Designing a minibinder against a MaoC family dehydratase

The target is a MaoC family dehydratase from Alphaproteobacteria.

Target sequence: MELRSDVPKIWNYAAFEEGQDLGTSMLSIDDAKLRLWAAIFDRPYCAAKRQPSNSLLISVMMEAYLFVAQPRPPGNIHAGQKLHLSGRAPRMDEALIVTTRVTKKEERKGRKWLTFESRIVSGGDALLTGEILTIWAE

Starting binder sequence: MSGPVDAEVDFPESDRDAESRDVPVYYSLRAQAALRAGGDPERRRELDEELDRAFRRYLARRRR

This is the structural model for those sequences.
């Protein structure tokens, strides 16, 4: 038995629809992410001081955004982001539910604009809502 | 540190086509610079440069 799939072979501009729900991911801020952040800033990782920063929520948002709608054509441009952080601090290893959808699809001056929205929620608490502004290559 | 925060982050067109697990890191650093700058464009530029150097050092170490 085969289930009908609505997923395109490649997510080019034409494949997206305004308002489309692209999916939900369950992610977390774990030791690996903290070790990565420590390595980026050339600092030793300290297991006793595991306090995630808001920048790690943005990393979670981007990870979830890149996990959905794959594969994508090459050449897309990440033009910007609009971020709203509620001020609720993320905690280590909590389940972060990230939902991504298309909020705007507009062709302007020969450029193919797509705006995505990712929302991070944990235990009913909204932590971050991000708009991701892109220009699609094809 | 607590309370709602809004930020708007623009990325240069030269920051395209990153298709690696490093993409979330790169854009997170850029967004962090915007949040820390608090709307001051001179401070934003300084933080962008600092974080870009940190990211480039990280990439250089990873290739070993």
């Amino acid at each position: 038995m085969e289930l009908r799939s609505d997923v395109p072979k490649i997510w080019n501009y034409a494949a997206f629809e305004e308002g489309q729900d692209l999916g939900t991911s369950m992610l977390s801020i774990d030791d690996a992410k903290l070790r990565l952040w420590a390595a980026i800033f050339d600092r030793p990782y300290c297991a006793a001081k595991r306090q995630p920063s808001n920048s790690l929520l943005i990393s979670v948002m981007m990870e979830a955004y890149l996990f959905v709608a794959q594969p994508r054509p090459p050449g897309n441009i990440h033009a910007g982001q609009k971020l709203h952080l509620s001020g609720r601090a993320p905690r280590m290893d909590e389940a972060l539910i990230v939902t991504t959808r298309v909020t705007k699809k507009e062709e302007r001056k020969g450029r193919k604009w797509l705006t995505f929205e990712s929302r991070i929620v944990s235990g009913g608490d909204a932590l971050l809502t991000g708009e991701i502004l892109t220009i699609w290559a094809e | 540190m607590s309370g709602p925060v809004d930020a708007e982050v623009d990325f240069p067109e030269s920051d395209r086509d990153a298709e690696s697990r490093d993409v979330p890191v790169y854009y997170s650093l850029r967004a962090q610079a915007a949040l820390r700058a608090g709307g001051d464009p001179e401070r934003r530029r300084e933080l962008d440069e600092e974080l870009d150097r940190a990211f480039r050092r990280y990439l250089a170490r990873r290739r070993r």

All structures and binding outcomes here are computed predictions, not laboratory measurements.

Problem: Binder V25, in the first helix, rests against target W37 and I40. What does the change V25I do?

Solution: Predicted binding is unchanged. Isoleucine also reaches target L36, to no evident benefit, so the starting design remains the parent sequence.

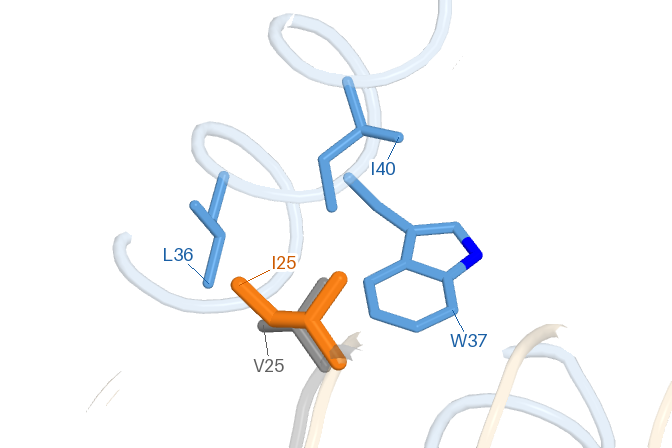
V25I beside target L36, W37 and I40, with the old side chain gray, the new one orange and target residues blue. These views use one predicted model apiece and draw its polar contacts as dashes; the text counts only contacts that most of the models share.

Problem: Binder strand residue V9 forms a backbone hydrogen bond with target Q81. How does V9I fare?

Solution: The modelled interaction gets stronger, and V9I enters the parent sequence. Isoleucine keeps the bond and packs against target Q81 and L83, probably covering nonpolar surface left open in this design.

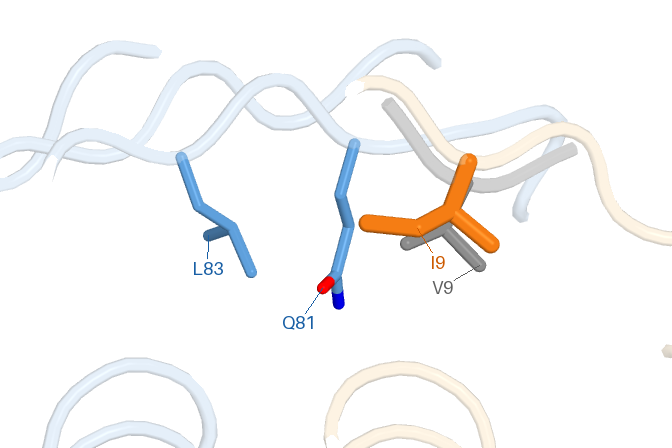
V9I with target Q81 and L83.

Problem: Binder D10 grazes target A79 and G80, loop residue R16 touches target I77, and helical A54 meets target F41. What follows from D10L, R16S and A54L?

Solution: Predicted binding is reduced, and the parent sequence stays. All three keep their partners, so the contacts do not explain the loss.

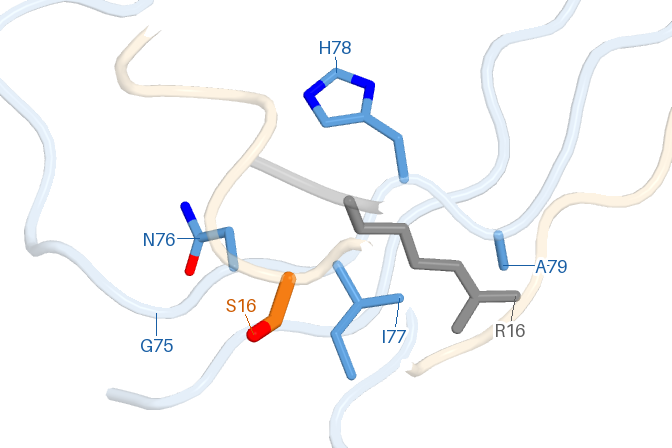
R16S with target G75 through A79.

Problem: Binder G3 skims target L85 to G87. Strand residue F11 lies along target H78 to Q81, bonding backbone to backbone with A79. What about G3A with F11D?

Solution: Predicted binding holds level, and neither is kept. D11 retains the backbone bond but loses the packing, and binder E13 loses its salt bridge to target R111. New contacts, including binder Y27 with target Q81, may compensate.

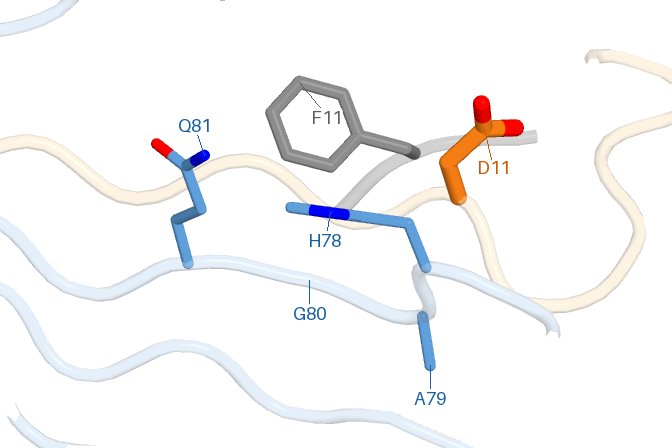
F11D with target H78 through Q81.

Problem: Binder P4 lightly touches target H84 to G87, as D10 does target A79 and G80. What happens with P4L and D10G?

Solution: The candidate is inferior by the score and is dropped. It cannot be placed reliably on the target. Losing proline and adding glycine could both loosen the strand region.

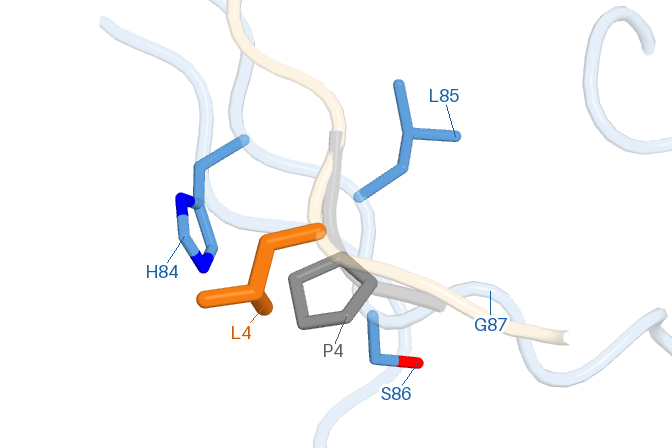
P4L with target H84 through G87.

Problem: Binder F11 offers target A79 both packing and a backbone bond. What does F11P do?

Solution: Predicted binding is unchanged, as is the parent sequence. Proline, which has no backbone NH, loses the bond and packs only on target A79. The binder's E13 salt bridge goes too, so neither seems essential here.

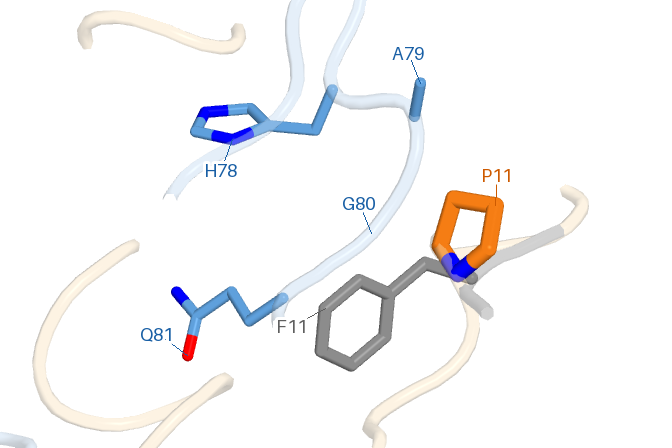
F11P with target H78 through Q81.

Problem: Binder R16 touches target I77. In the first helix, P24 contacts target M62, E63 and L66, and Y27 contacts target M62 and H78. How do R16E, P24I and Y27M fare?

Solution: They are predicted to impair binding severely and are discarded. No trustworthy pose emerges. Disturbed packing around target M62 is one possible cause.

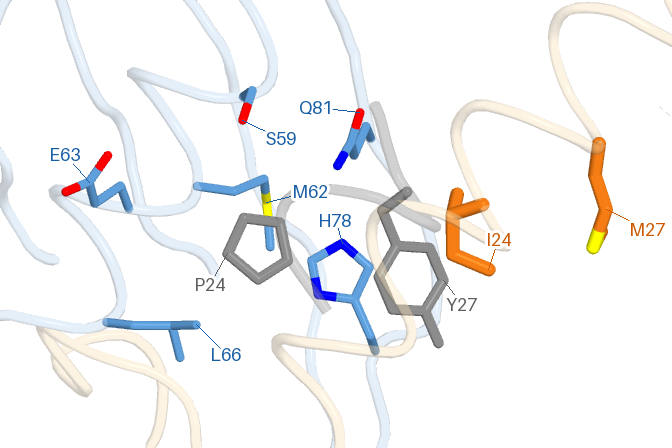
P24I and Y27M, laid onto the earlier design's pose, with target S59, M62, E63, L66, H78 and Q81.

Problem: Binder A7 pairs backbones with target L83. In the first helix, S28 contacts target W37 and I58 and bonds to the S59 backbone, while Q32 touches target S55. What do A7V, S28A and Q32E bring?

Solution: They are predicted to boost binding greatly, and all join the parent sequence. V7 packs on target L83, which binder I9 releases. A28 fits against target W37 and S59. E32 touches target W37 and hydrogen-bonds with S53 and S55. Carboxylates suit serine hydroxyls and valine suits strands, but the credit cannot be divided.

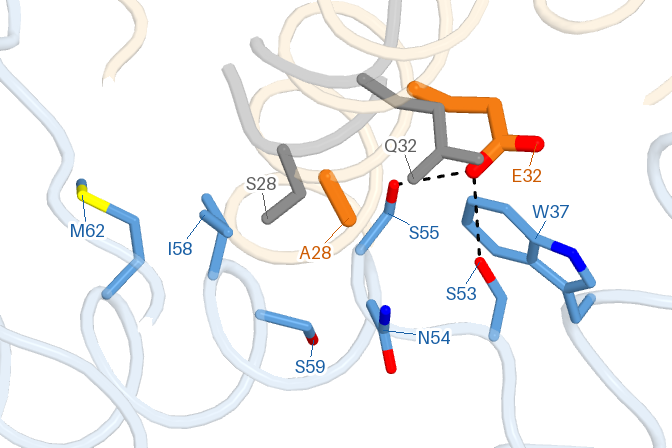
S28A and Q32E with target W37, S53, S55, I58 and S59.

Problem: Binder I9 pairs with target Q81, loop residue D17 brushes target P73 to G75, and helical F55 grazes target I40. What about I9K, D17S and F55W?

Solution: The modelled interaction gets much weaker, so none is kept. K9 preserves the backbone bond, but S17 and W55 find no stable partner, and binder F11 separates from target A79. The responsible change is unclear.

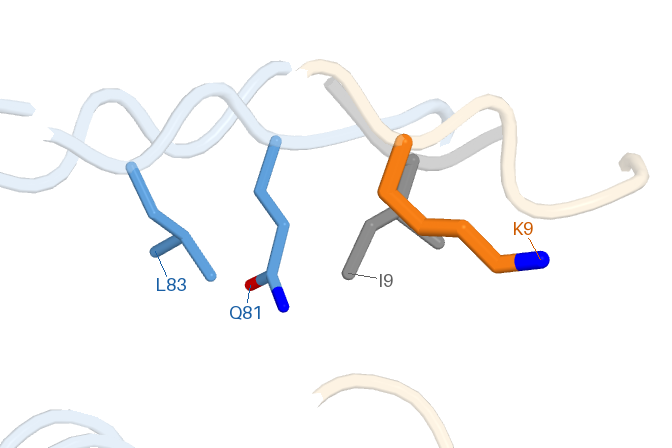
I9K with target Q81 and L83.

Problem: Binder F11 covers target H78 to Q81, and P24 now meets target S59, M62, E63 and L66. What results from F11Y with P24I?

Solution: Predicted binding is sharply reduced, and the parent sequence stands. Both keep their partners, though binder V25 leaves target W37. P24I has now appeared in two poor candidates, hinting that proline helps shape the start of this helix.

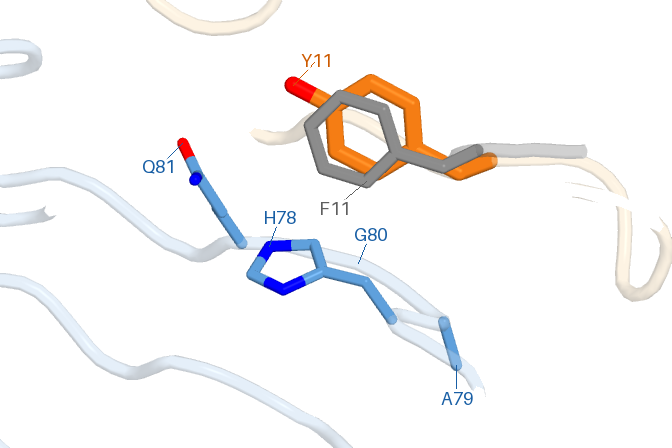
F11Y with target H78 through Q81.

Problem: Binder S2 grazes target G87, Y27 contacts target M62 and H78, and helical L29 sits on target W37, I40 and F41. How do S2M, Y27Q and L29H perform?

Solution: The candidate is far inferior by the score and is set aside. M2 makes only glancing contact. Q27 adds a hydrogen bond to target H78, but H29 retains only target F41, and binder E32 loses its bond to target S53. Polar histidine probably suits this hydrophobic patch poorly.

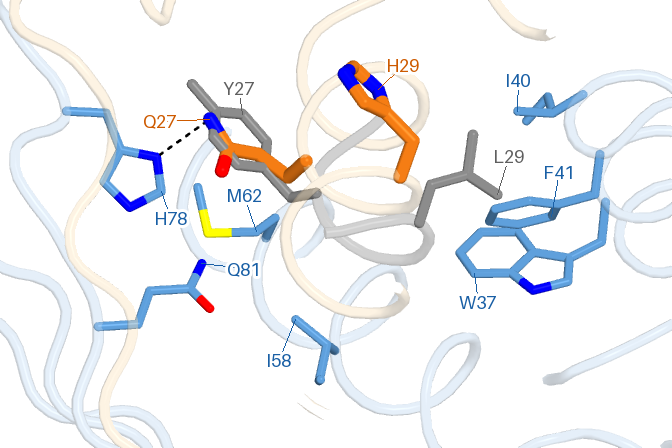
Y27Q and L29H with target W37, I40, F41, M62 and H78.

Problem: Binder P4 now touches target S86, and V7 both bonds to and packs on target L83. What do P4Y and V7W do?

Solution: They are predicted to diminish binding greatly and are not retained. Y4 shifts to target L85, W7 loses the backbone bond and firm packing, and binder E32 leaves target S53. Tryptophan may be too bulky for the paired strands.

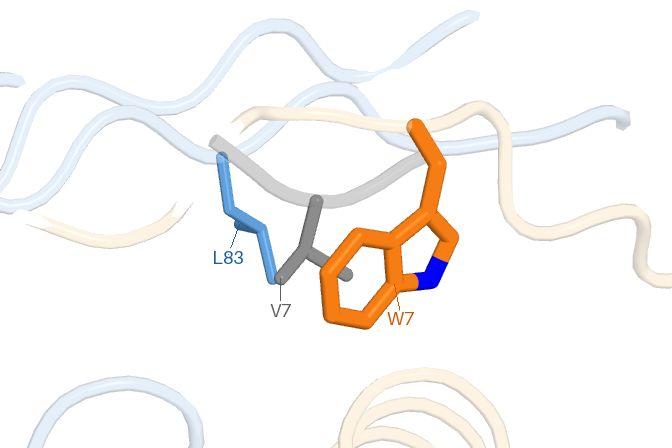
V7W with target L83.

Problem: Binder R16 now just brushes target N76, while A28 nestles against target W37 and S59. What follows from R16F and A28H?

Solution: Predicted binding falls steeply, leaving the parent sequence in place. F16 makes no lasting contact. H28 reaches target L56 and hydrogen-bonds to S55, while binder E32 loses its bond to target S53. The ring plausibly crowds the glutamate's site.

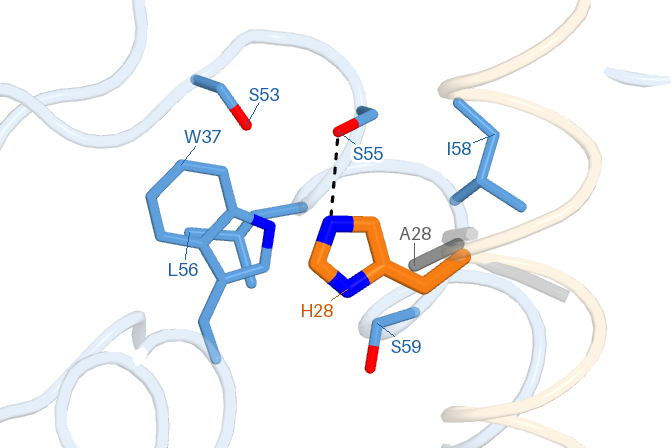
A28H with target W37, S53, S55, L56, I58 and S59.

Problem: Binder V23, in the first helix, touches target L66, and L51, in the second, touches target F41. How do V23M and L51F fare?

Solution: The pair is predicted to improve binding and is carried forward. F51 packs on target F41. M23 lets go of target L66, while binder loop residue E19 gains contacts with target Y65, L66 and R72. Either aromatic packing or the settled loop could account for the gain.

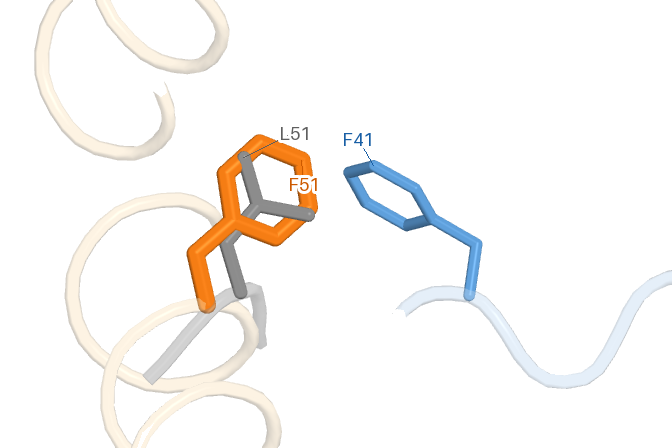
L51F with target F41.

Problem: Binder R57, in the second helix, now forms a salt bridge with target D42. What does R57I do?

Solution: Predicted binding is unchanged, and arginine stays. Isoleucine makes no persistent contact, suggesting that the bridge contributes little.

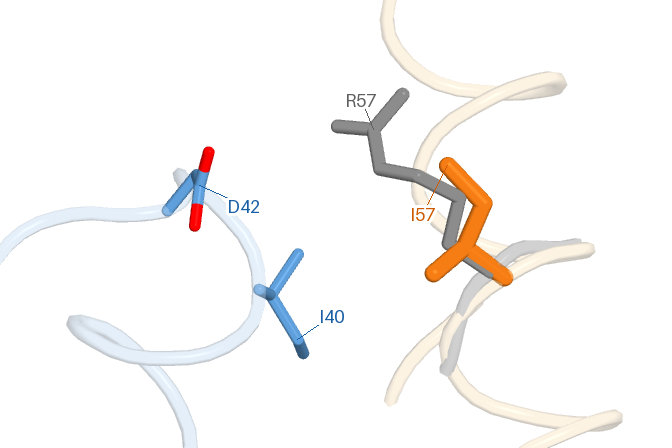
R57I with target I40 and D42.

Problem: Binder F11 lies on target H78 to Q81. Binder E19 touches target L66, hydrogen-bonds to Y65 and N76, and forms a salt bridge with R72. What about F11Y and E19D?

Solution: The candidate ties by the score and is not adopted. Y11 adds a hydrogen bond to target Q81, while the shorter D19 loses target Y65 but keeps the bridge. Tyrosine's apparent tolerance points further toward P24I in the earlier loss.

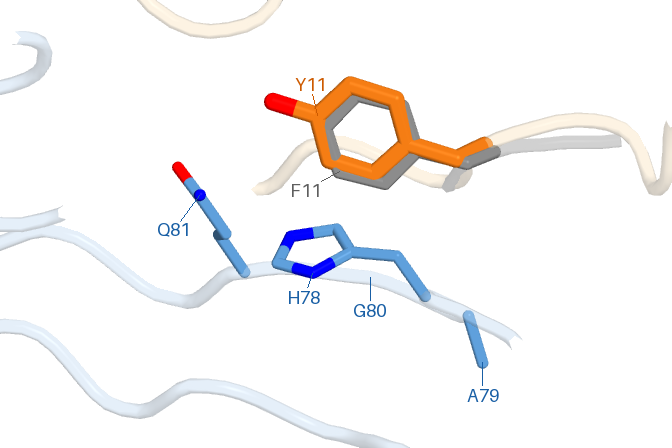
F11Y with target H78 through Q81.

Problem: Binder loop residue E13 touches target I77 and bridges to R111, S20 skims target L66, and F51 meets target F41. What happens with E13R, S20D and F51I?

Solution: The modelled interaction gets far weaker, and the changes are dropped. R13 and I51 lose their partners, D20 makes only faint contact, and binder E19 loses several contacts. Target R111 may repel R13, since losing that bridge was tolerated earlier, but the causes are entangled.

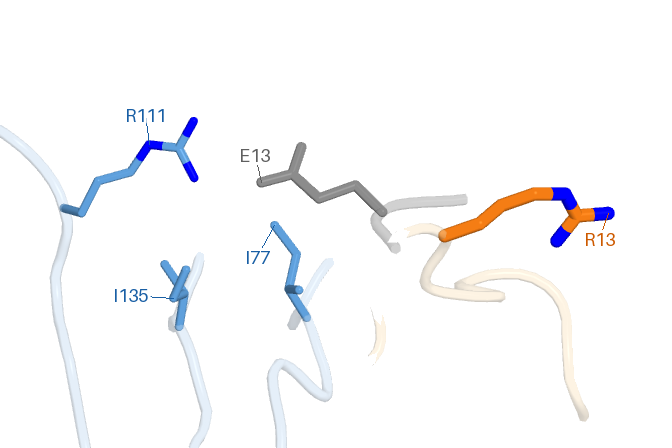
E13R with target I77, R111 and I135.

Problem: Binder I9 holds a backbone bond with target Q81. How does I9N fare?

Solution: Predicted binding stays level, and isoleucine remains. Asparagine keeps the bond. With binder V7 now covering target L83, a hydrophobic side chain here may matter less than before.

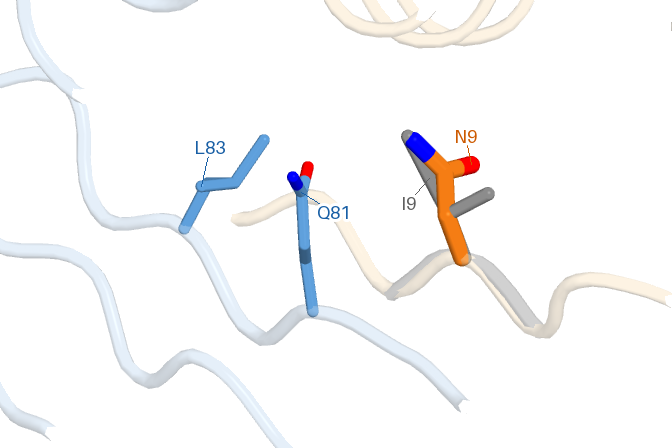
I9N with target Q81 and L83.

Problem: Binder M1, at the chain's tip, touches target L85 and G87. What does M1I do?

Solution: Predicted binding is unchanged, so methionine stays. Isoleucine keeps only target G87, suggesting that this end matters little.

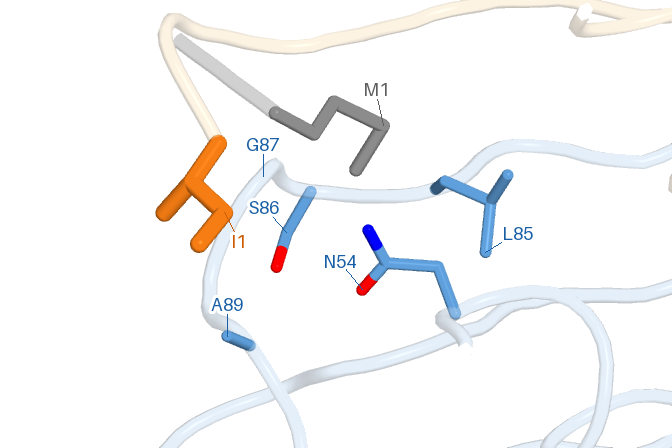
M1I with target N54, L85, S86, G87 and A89.

The best design carries A7V, V9I, V23M, S28A, Q32E and L51F. Its modelled interface is confident, and its predicted binding is greatly improved over the start.

Final binder sequence: MSGPVDVEIDFPESDRDAESRDMPVYYALRAEAALRAGGDPERRRELDEEFDRAFRRYLARRRR

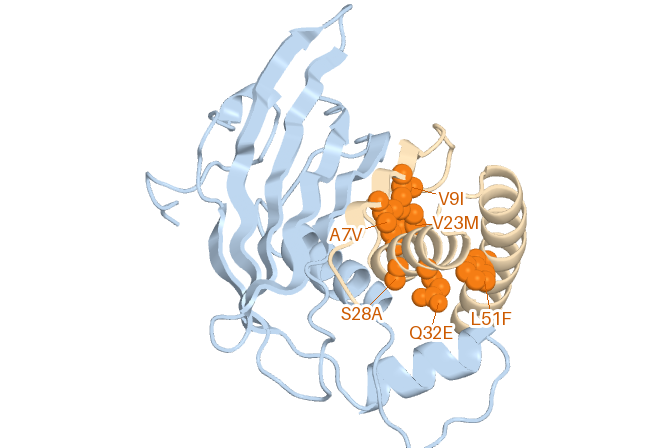
The final complex, target pale blue and binder pale orange, with side chains that differ from the start as orange spheres.

The predictions favor a binder strand that pairs through positions 5, 7 and 9 with target L85, L83 and Q81, with a modest hydrophobic side chain such as valine at 7. In the binder's first helix they favor proline at 24 and tyrosine at 27 near target M62, a small residue at 28, leucine at 29 on target W37, I40 and F41, and glutamate at 32 facing target S53 and S55. Binder phenylalanine 51 against target F41 and an acidic residue at 19 near target R72 complete the arrangement. Binder positions 1, 11, 25 and 57 tolerate some substitution.

The predictions argue against bulky rings at binder positions 7 and 28, isoleucine at 24, histidine at 29 and a positive charge facing target R111. Most of these preferences come from combined changes, so they remain inferences about individual residues.